The starting design is an 88-residue minibinder against RimP, a bacterial ribosome maturation factor.

Target: MAFKEKVKELLEQGLAEYPNLFLIDLNINDSNKIIITLDGDNGVQLQDCINISRSIDNNLDREEVDFALEVASAGVSLPLKLVRQYKKNIGRTLKIKTATQTIEALLLEVSDQDITVEWSSREPKKIGKGKETVVHNEKIAYAAIQEAIVIIIF

Starting binder: DDDDDDKIIDKLFDILDKLDDSMNLDDAEELFLKLLHIAGGDIKRVEYIFRIVIDDYNDDDDDDDSELLEFFLRMFKRYLKKYKELRQ

Predicted complex (target, then binder):
């Protein structure tokens, strides 16, 4: 079994023991540097990264193959890719890009097909002077989302 | 601002003293971003302070090479590198 295929198999076996964890990315370069990026329904704990790292490292022989292994969390700064990542971020504010607009909106609901978000804007009144607050509530299909990232408020 | 450096130092020691296997890594990255915010976005200042704090922490001569500590140090260095490349 080729080295890269062995690593993929070990990763699948390790992740099977932790159903709340899921793979975001597996990268193995030509020098056998392995970079695994995880996310989790309840976040990724430090122990989770250690557990997955051990599931792979303990079953590879460094005398036979020279390799480097790094297991990391997707974190809060990467664009959301999977429905599970949107689900864990319900209640957070997202910066969402579509073909027509970029909004900063509260994530209220997540389904298999779309998300429901809410935001406010100050808009000129149709009648009279000054501005008014307009509340927007929309469903956005995943296919319409070009990028969604969590906004960190300090 | 010297007060900002003291805040970063105190938070780093607090993290290291409370390091355990249940640390949520999203919270850790948010904390790093808060440290960077305190430093006014000056990533080089955060990196400098981090190296000083780690050197002081390792000087207590504890040879227990905790897998947790090694993982945390790699994680924080990864955040430093990541946000240097984003030019924050």
């Amino acid at each position: 079994m080729a080295f890269k295929e062995k690593v993929k198999e070990l990763l699948e076996q390790g992740l099977a023991e932790y159903p709340n964890l899921f793979l975001i990315d597996l990268n193995i370069n030509d020098s056998n540097k392995i970079i695994i990026t995880l996310d989790g329904d309840n976040g990724v704990q430090l122990q989770d990264c250690i557990n997955i790292s051990r599931s792979i490292d303990n079953n590879l022989d460094r005398e036979e193959v020279d390799f480097a292994l790094e297991v990391a969390s997707a974190g809060v700064s990467l664009p959301l890719k999977l429905v599970r990542q949107y689900k864990k971020n319900i209640g957070r504010t997202l910066k969402i890009k579509t073909a027509t607009q970029t909004i900063e909106a509260l994530l209220l609901e997540v389904s298999d097909q779309d998300i429901t978000v809410e935001w406010s804007s100050r808009e000129p009144k149709k009648i009279g002077k000054g501005k008014e607050t307009v509340v927007h509530n929309e469903k956005i299909a995943y296919a319409a989302i070009q990028e969604a990232i969590v906004i960190i408020i300090f | 601002d010297d007060d900002d450096d003291d805040k970063i130092i105190d938070k780093l020691f607090d993290i290291l003293d409370k390091l355990d296997d249940s640390m949520n890594l999203d919270d850790a990255e948010e904390l790093f971003l808060k440290l960077l915010h305190i430093a006014g976005g000056d990533i080089k200042r955060v990196e400098y302070i981090f190296r000083i704090v780690i050197d002081d922490y390792n000087d207590d001569d504890d040879d227990d090479d905790s897998e947790l500590l090694e993982f945390f140090l790699r994680m924080f260095k990864r955040y430093l590198k990541k946000y240097k490349e984003l030019r924050q």

The binder's loop residues 21 and 23, with Leu25, hydrogen-bond backbone to backbone with target residues 44 to 47. Its helix 2 lies against the target's Val76 and Phe154, while helix 4 meets Leu46, Ile50 and Ser77. All structures and binding effects here are computed, and none has been tested experimentally.

Mutations are in the binder, and each variant is compared with the parent sequence, the best design so far.

## Variant 1

With Glu30Gln and Leu68Ile, the predicted grip on the target neither tightens nor loosens. Gln30 keeps the target's Val76 but loses Ile152 and the salt bridge to Arg92, while Ile68 only grazes Leu46. These contacts appear dispensable here, and the parent stays.

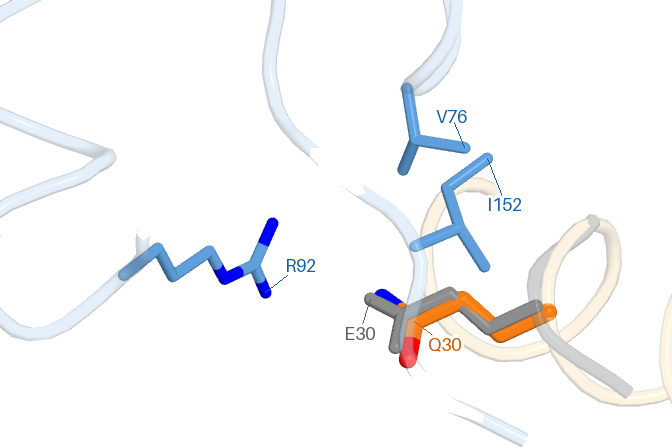
Glu30Gln by Val76, Arg92 and Ile152, with the old side chain gray, the new one orange and target residues blue. Throughout, dashed lines are the polar contacts of just the one model drawn; only those that persist from model to model count as bonds in the text.

## Variant 2

The Ser22Tyr, Lys34Val variant, modelled with the target, is seemingly a weaker binder and has no reliable placement. Ser22 only brushes the target's Gln45, while Lys34 rests on Phe154. Short, branched valine may not reach that ring, though the bulky tyrosine could also be responsible.

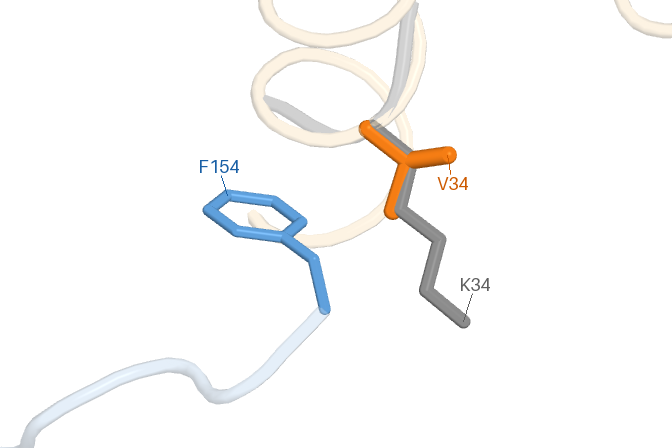
Lys34Val by the target's Phe154.

## Variant 3

The binder with Glu30Ile and Lys82Arg should bind more avidly than the parent. Ile30 gives up the Arg92 salt bridge but offers the target's Val76 and Ile152 a nonpolar partner. Arg82 keeps lysine's hydrogen bond to Ser77, adds one to the Ala74 backbone and leans on Leu78, plausibly through its longer reach and extra donors. Both mutations enter the parent sequence.

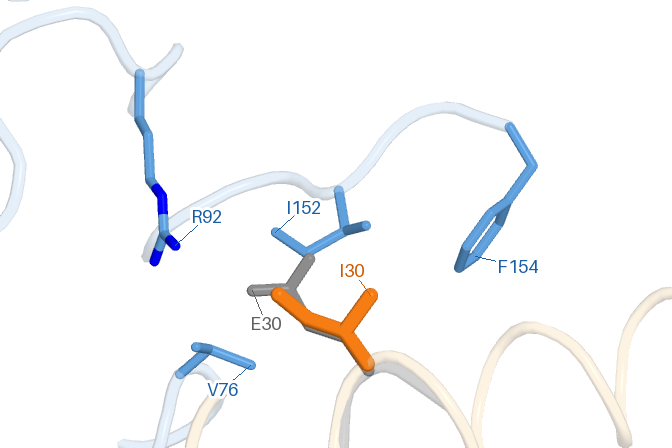
Glu30Ile by the target's Val76, Arg92, Ile152 and Phe154.

## Variant 4

With Leu25Asp and Phe71Tyr, the predicted grip loosens sharply, leaving no dependable arrangement. In the parent, Leu25 nestles among the target's Val44, Gln45, Leu46 and Ser73, and Phe71 touches Ile50 and Ser53. Burying a charge at 25 is probably costly, but tyrosine may contribute.

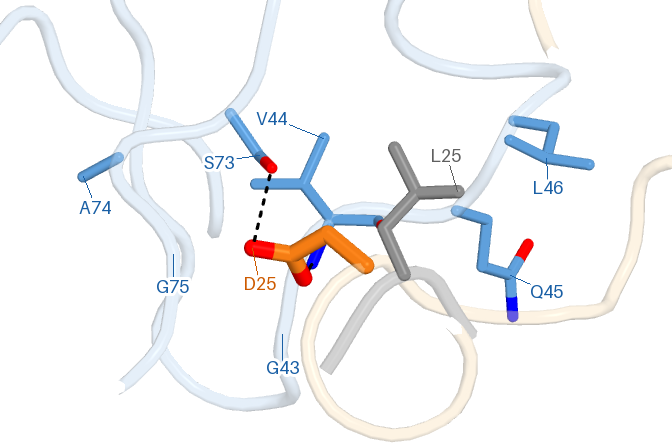
Leu25Asp by target residues 43 to 46 and 73 to 75.

## Variant 5

The modelled Asp21Phe, Ser22His variant is seemingly no different as a binder. Phe21 keeps the backbone bond to the target's Gln47, adds one to Leu46 and reaches Ile50, and His22 hydrogen-bonds to Gln45. The extra contacts bring no evident gain, so neither mutation is kept.

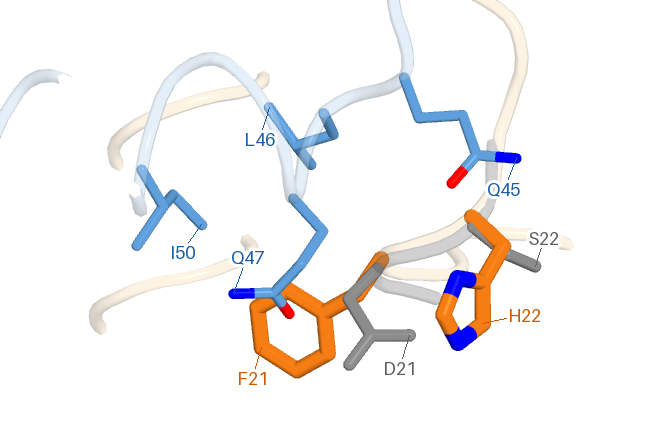
Asp21Phe and Ser22His by the target's Gln45, Leu46, Gln47 and Ile50.

## Variant 6

The binder with Glu29Ile and Leu33Phe should bind far less avidly than the parent, and its position is uncertain. Isoleucine's side chain cannot replace Glu29's hydrogen bonds to the target's Ser77 and Val76 backbone. Phenylalanine may also crowd Ile152 and Phe154, where Leu33 sits.

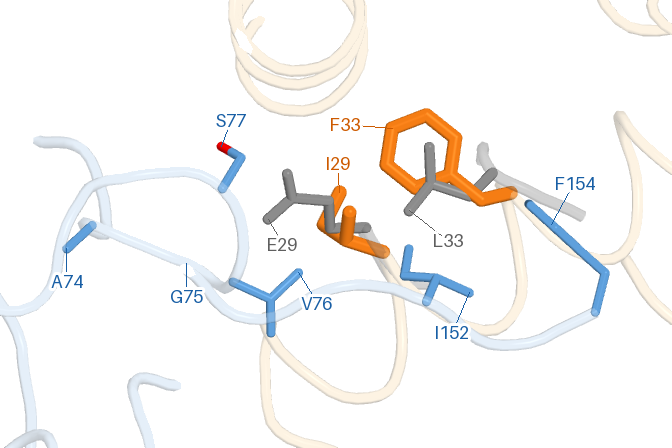
Glu29Ile and Leu33Phe by target residues 74 to 77, Ile152 and Phe154.

## Variant 7

Asp21Glu and Ile30Glu leave the predicted grip about the same, and the parent stays. Glu21 holds the target's Gln47 as aspartate does, while Glu30 regains Arg92 and still touches Val76 and Ile152. This hints that Arg82 mattered more in variant 3, though no variant isolates it.

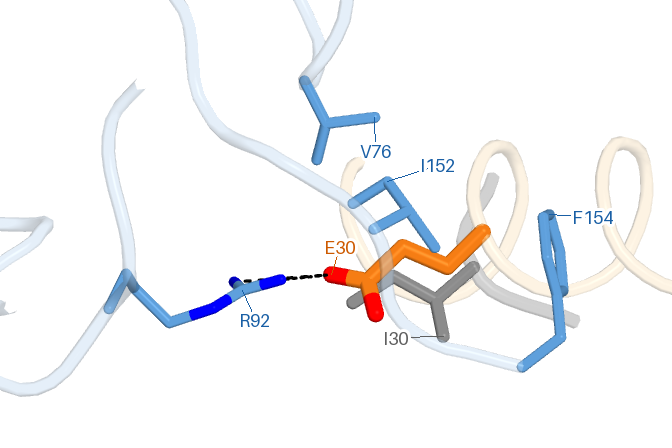
Ile30Glu by the target's Val76, Arg92, Ile152 and Phe154.

## Variant 8

The Leu19Gln, Ile30Gln variant is seemingly a much weaker binder, with no settled modelled complex. In the parent, Leu19 touches the target's Leu46, and Ile30 covers Val76 and Ile152. Since variant 1 tolerates Gln30, suspicion falls on placing a polar group at 19 beside leucine.

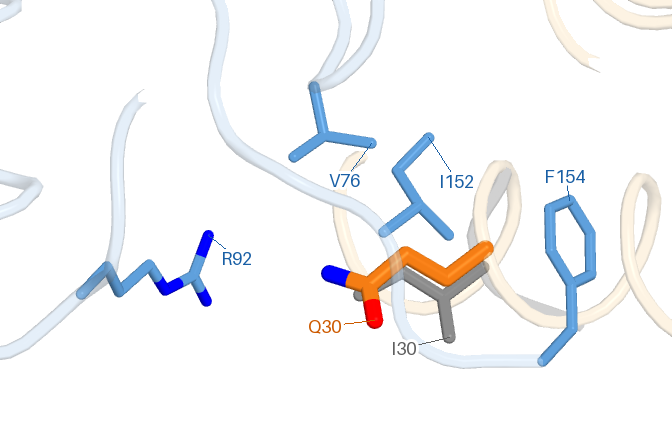
Ile30Gln by the target's Val76, Arg92, Ile152 and Phe154.

## Variant 9

The binder with Met23Phe and Arg82Leu should bind far less avidly, and cannot be placed reliably. Leucine lacks arginine's donors for the target's Ala74 and Ser77. A ring at 23 might also disturb that residue's backbone bond to Leu46.

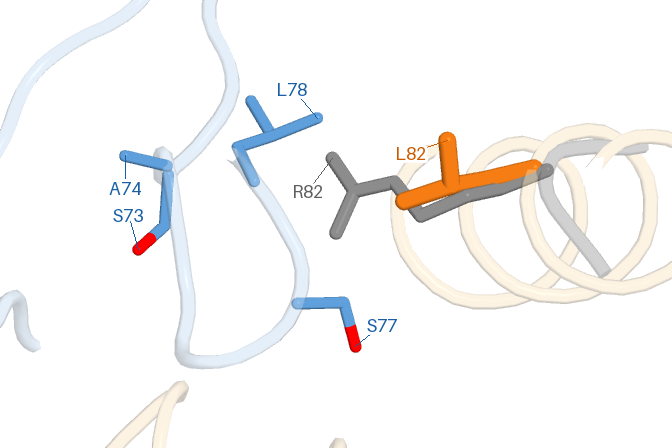
Arg82Leu by the target's Ser73, Ala74, Ser77 and Leu78.

## Variant 10

With Leu19Ile, Phe71Tyr and Tyr83Phe, the predicted grip loosens. Ile19 scarcely reaches the target's Leu46, and Phe83, lacking a hydroxyl, loses Ser77. Tyr71 shifts from Ile50 and Ser53 toward Leu46 and Cys49, hydrogen-bonding to the target's Val71 backbone. That new bond apparently cannot offset the losses.

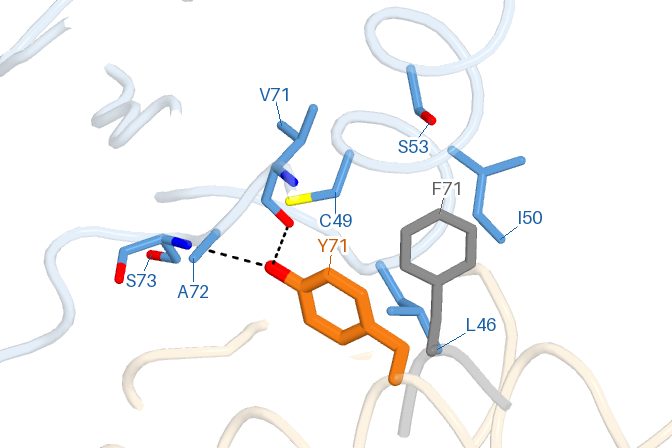
Phe71Tyr by the target's Leu46, Cys49, Ile50, Ser53 and Val71.

## Variant 11

The modelled Leu19Phe, Asp21Glu, Asp26Leu variant is seemingly a weaker binder. Phe19 still meets the target's Leu46, but Leu26 trades the Lys88 salt bridge for contact with Arg92. Binder residues 21, 23 and 24 lose their hydrogen bonds, and Glu29 its bond to Ser77, suggesting a wider disturbance despite new contacts elsewhere.

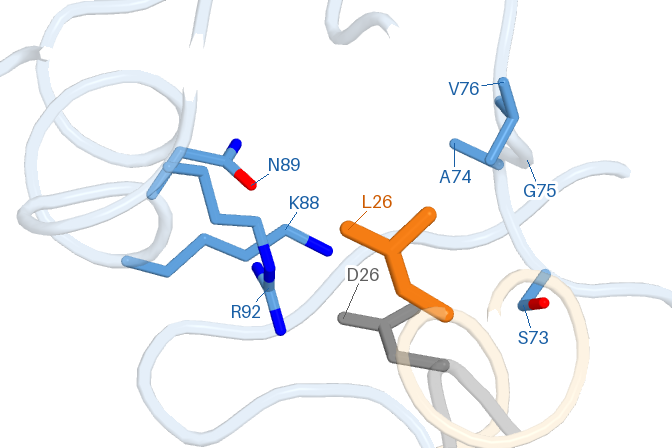
Asp26Leu by target residues 73 to 76, Lys88, Asn89 and Arg92.

## Variant 12

The binder with Leu19Phe, Leu33Lys and Phe71Leu should bind far less avidly, and no trustworthy complex emerges. Lysine brings charge to a position facing the target's nonpolar Ile152 and Phe154, and Leu71 offers Ile50 less surface. Either could hurt, as could the larger ring at 19 beside Leu46.

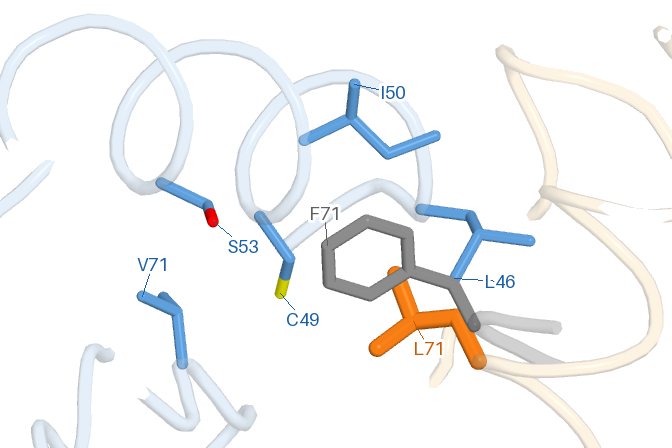
Phe71Leu by the target's Leu46, Cys49, Ile50, Ser53 and Val71.

## Variant 13

With Glu29Asn and Ile30Gln, the predicted grip loosens. Asn29 bonds to the target's Val76 and Ser77 backbone but loses the Ser77 side chain, while Gln30 retains isoleucine's contacts. Binder Arg78 also slips off Ala72. A neutral amide may suit this loop's donors less well than a carboxylate.

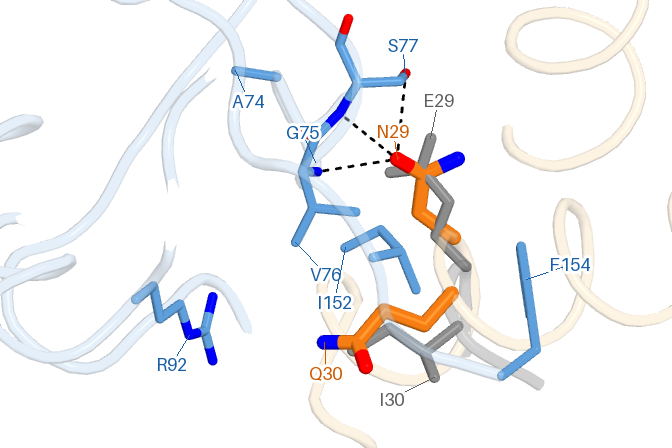
Glu29Asn and Ile30Gln by target residues 74 to 77, Arg92, Ile152 and Phe154.

## Variant 14

The Leu19Met, Arg82His variant is seemingly a much weaker binder, and its modelled position is doubtful. Histidine is probably too short to bridge the target's Ala74 and Ser77 as arginine does, although methionine may also fit Leu46 differently.

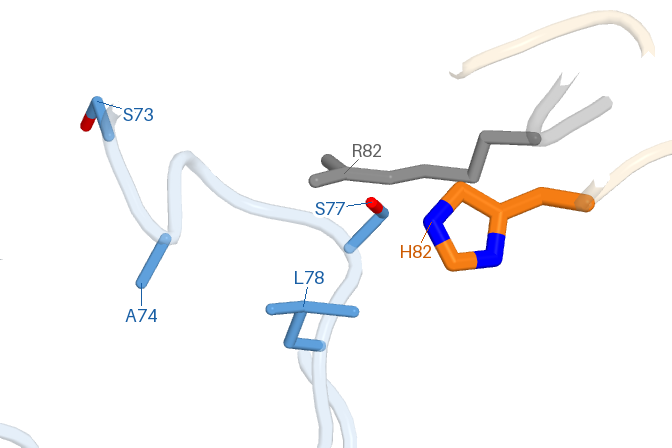
Arg82His, laid onto the parent's pose, by the target's Ser73, Ala74, Ser77 and Leu78.

## Variant 15

The binder with Leu25Ser and Arg82Tyr should bind far less avidly, with no credible docking. Small, polar serine would leave space beside the target's Val44 and Leu46, and tyrosine cannot reproduce arginine's bonds to Ala74 and Ser77. Their effects cannot be separated.

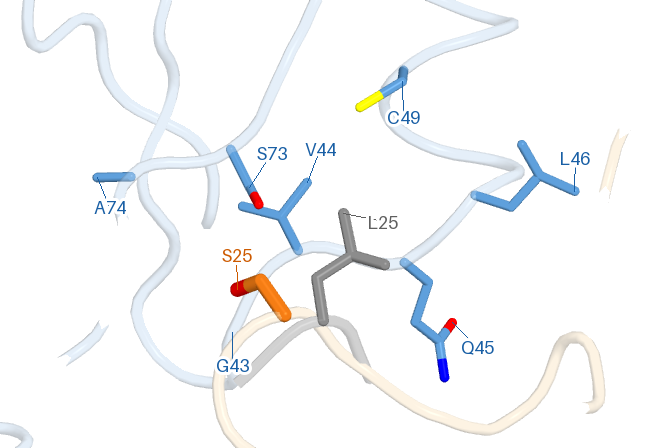
Leu25Ser by target residues 43 to 46, Cys49, Ser73 and Ala74.

## Variant 16

With Asp21Glu and Lys77Arg, the predicted grip tightens. Glu21 makes the same backbone bond and packing contact with the target's Gln47, and neither lysine nor arginine at binder position 77 touches the target consistently. The contacts do not explain the gain. Both mutations are carried forward.

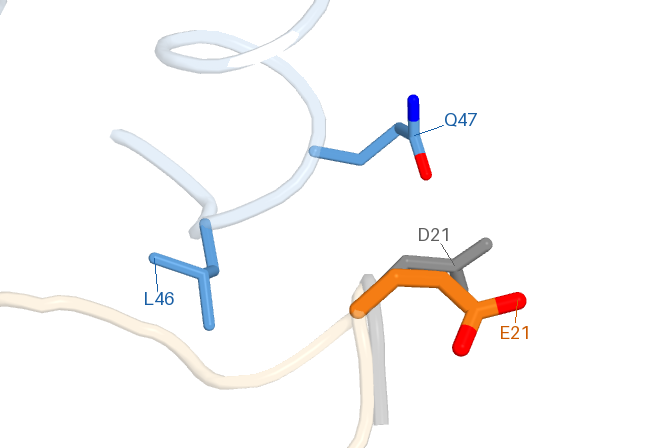
Asp21Glu by the target's Leu46 and Gln47.

## Variant 17

The modelled Leu25Ile, Arg74Gln, Leu86Gln variant is seemingly a much weaker binder. Ile25 keeps all of leucine's partners, Gln74 loses a marginal touch on the target's Glu70, and Gln86 gains faint ones on Ser77 and Leu78. Such small contact changes leave the drop unexplained.

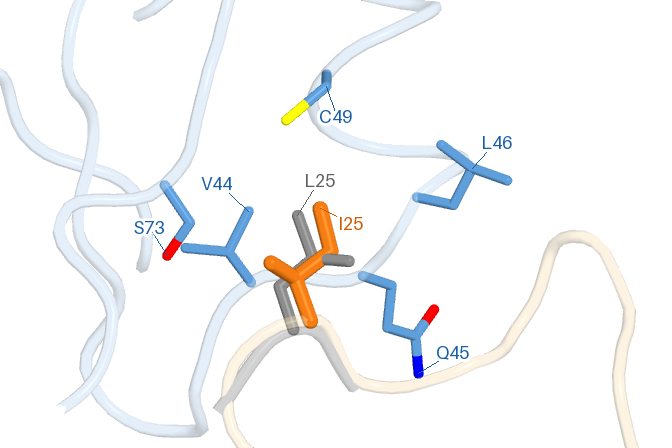
Leu25Ile by the target's Val44, Gln45, Leu46, Cys49 and Ser73.

## Variant 18

The binder with Glu21Ser, Glu29Asp and Lys34Arg should bind more avidly than the parent. Ser21 adds a hydrogen bond to the target's Gln47, and Arg34 stays on Phe154, though Leu33 loses Ile152. Asp29 keeps glutamate's bonds and adds the Ser77 backbone and contact with Gly75, so a shorter carboxylate may fit this loop more snugly. All three are kept, with the credit undivided.

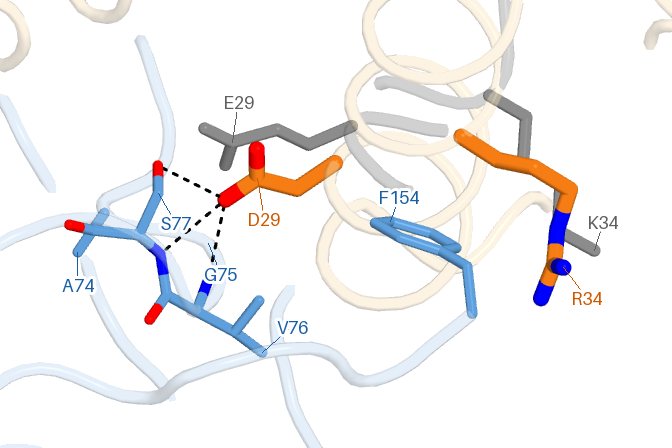
Glu29Asp and Lys34Arg by target residues 74 to 77 and Phe154.

## What RimP asks of a binder

Variant 18 is the best design, predicted to bind far better than the start, with a confidently modelled interface. It carries Asp21Ser, Glu29Asp, Glu30Ile, Lys34Arg, Lys77Arg and Lys82Arg.

Final binder: DDDDDDKIIDKLFDILDKLDSSMNLDDADILFLRLLHIAGGDIKRVEYIFRIVIDDYNDDDDDDDSELLEFFLRMFRRYLKRYKELRQ

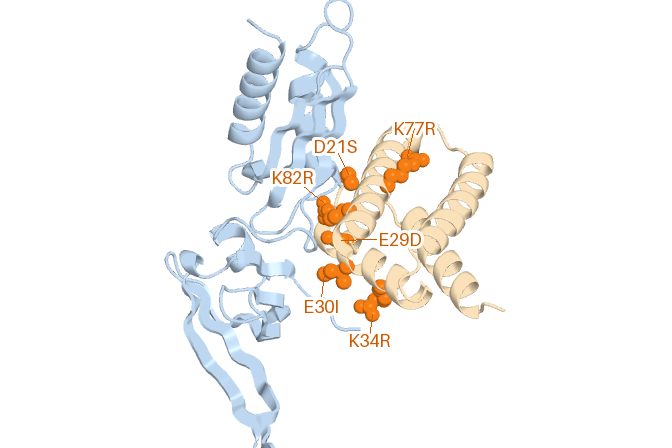
The final complex, with the target pale blue, the binder pale orange and side chains changed from the start as orange spheres.

The predictions favor backbone pairing with target residues 44 to 47, supported by nonpolar binder residues: Leu19 and Leu25 near Leu46, and Phe71 on Ile50. Farther along, they favor Leu33 and a long basic residue at 34 against Phe154. The target's loop from Ala74 to Ser77 appears to want polar partners, namely a carboxylate at binder position 29 and arginine at 82, with Asp26 pairing with Lys88 nearby. Positions 21 and 30 are more permissive.

Because every variant combines mutations, the cautions are inferences. The predictions argue against replacing Leu19, Leu25, Leu33 or Phe71, even conservatively, against removing the charge at 26, 29 or 82, and against assuming that more contacts mean tighter binding.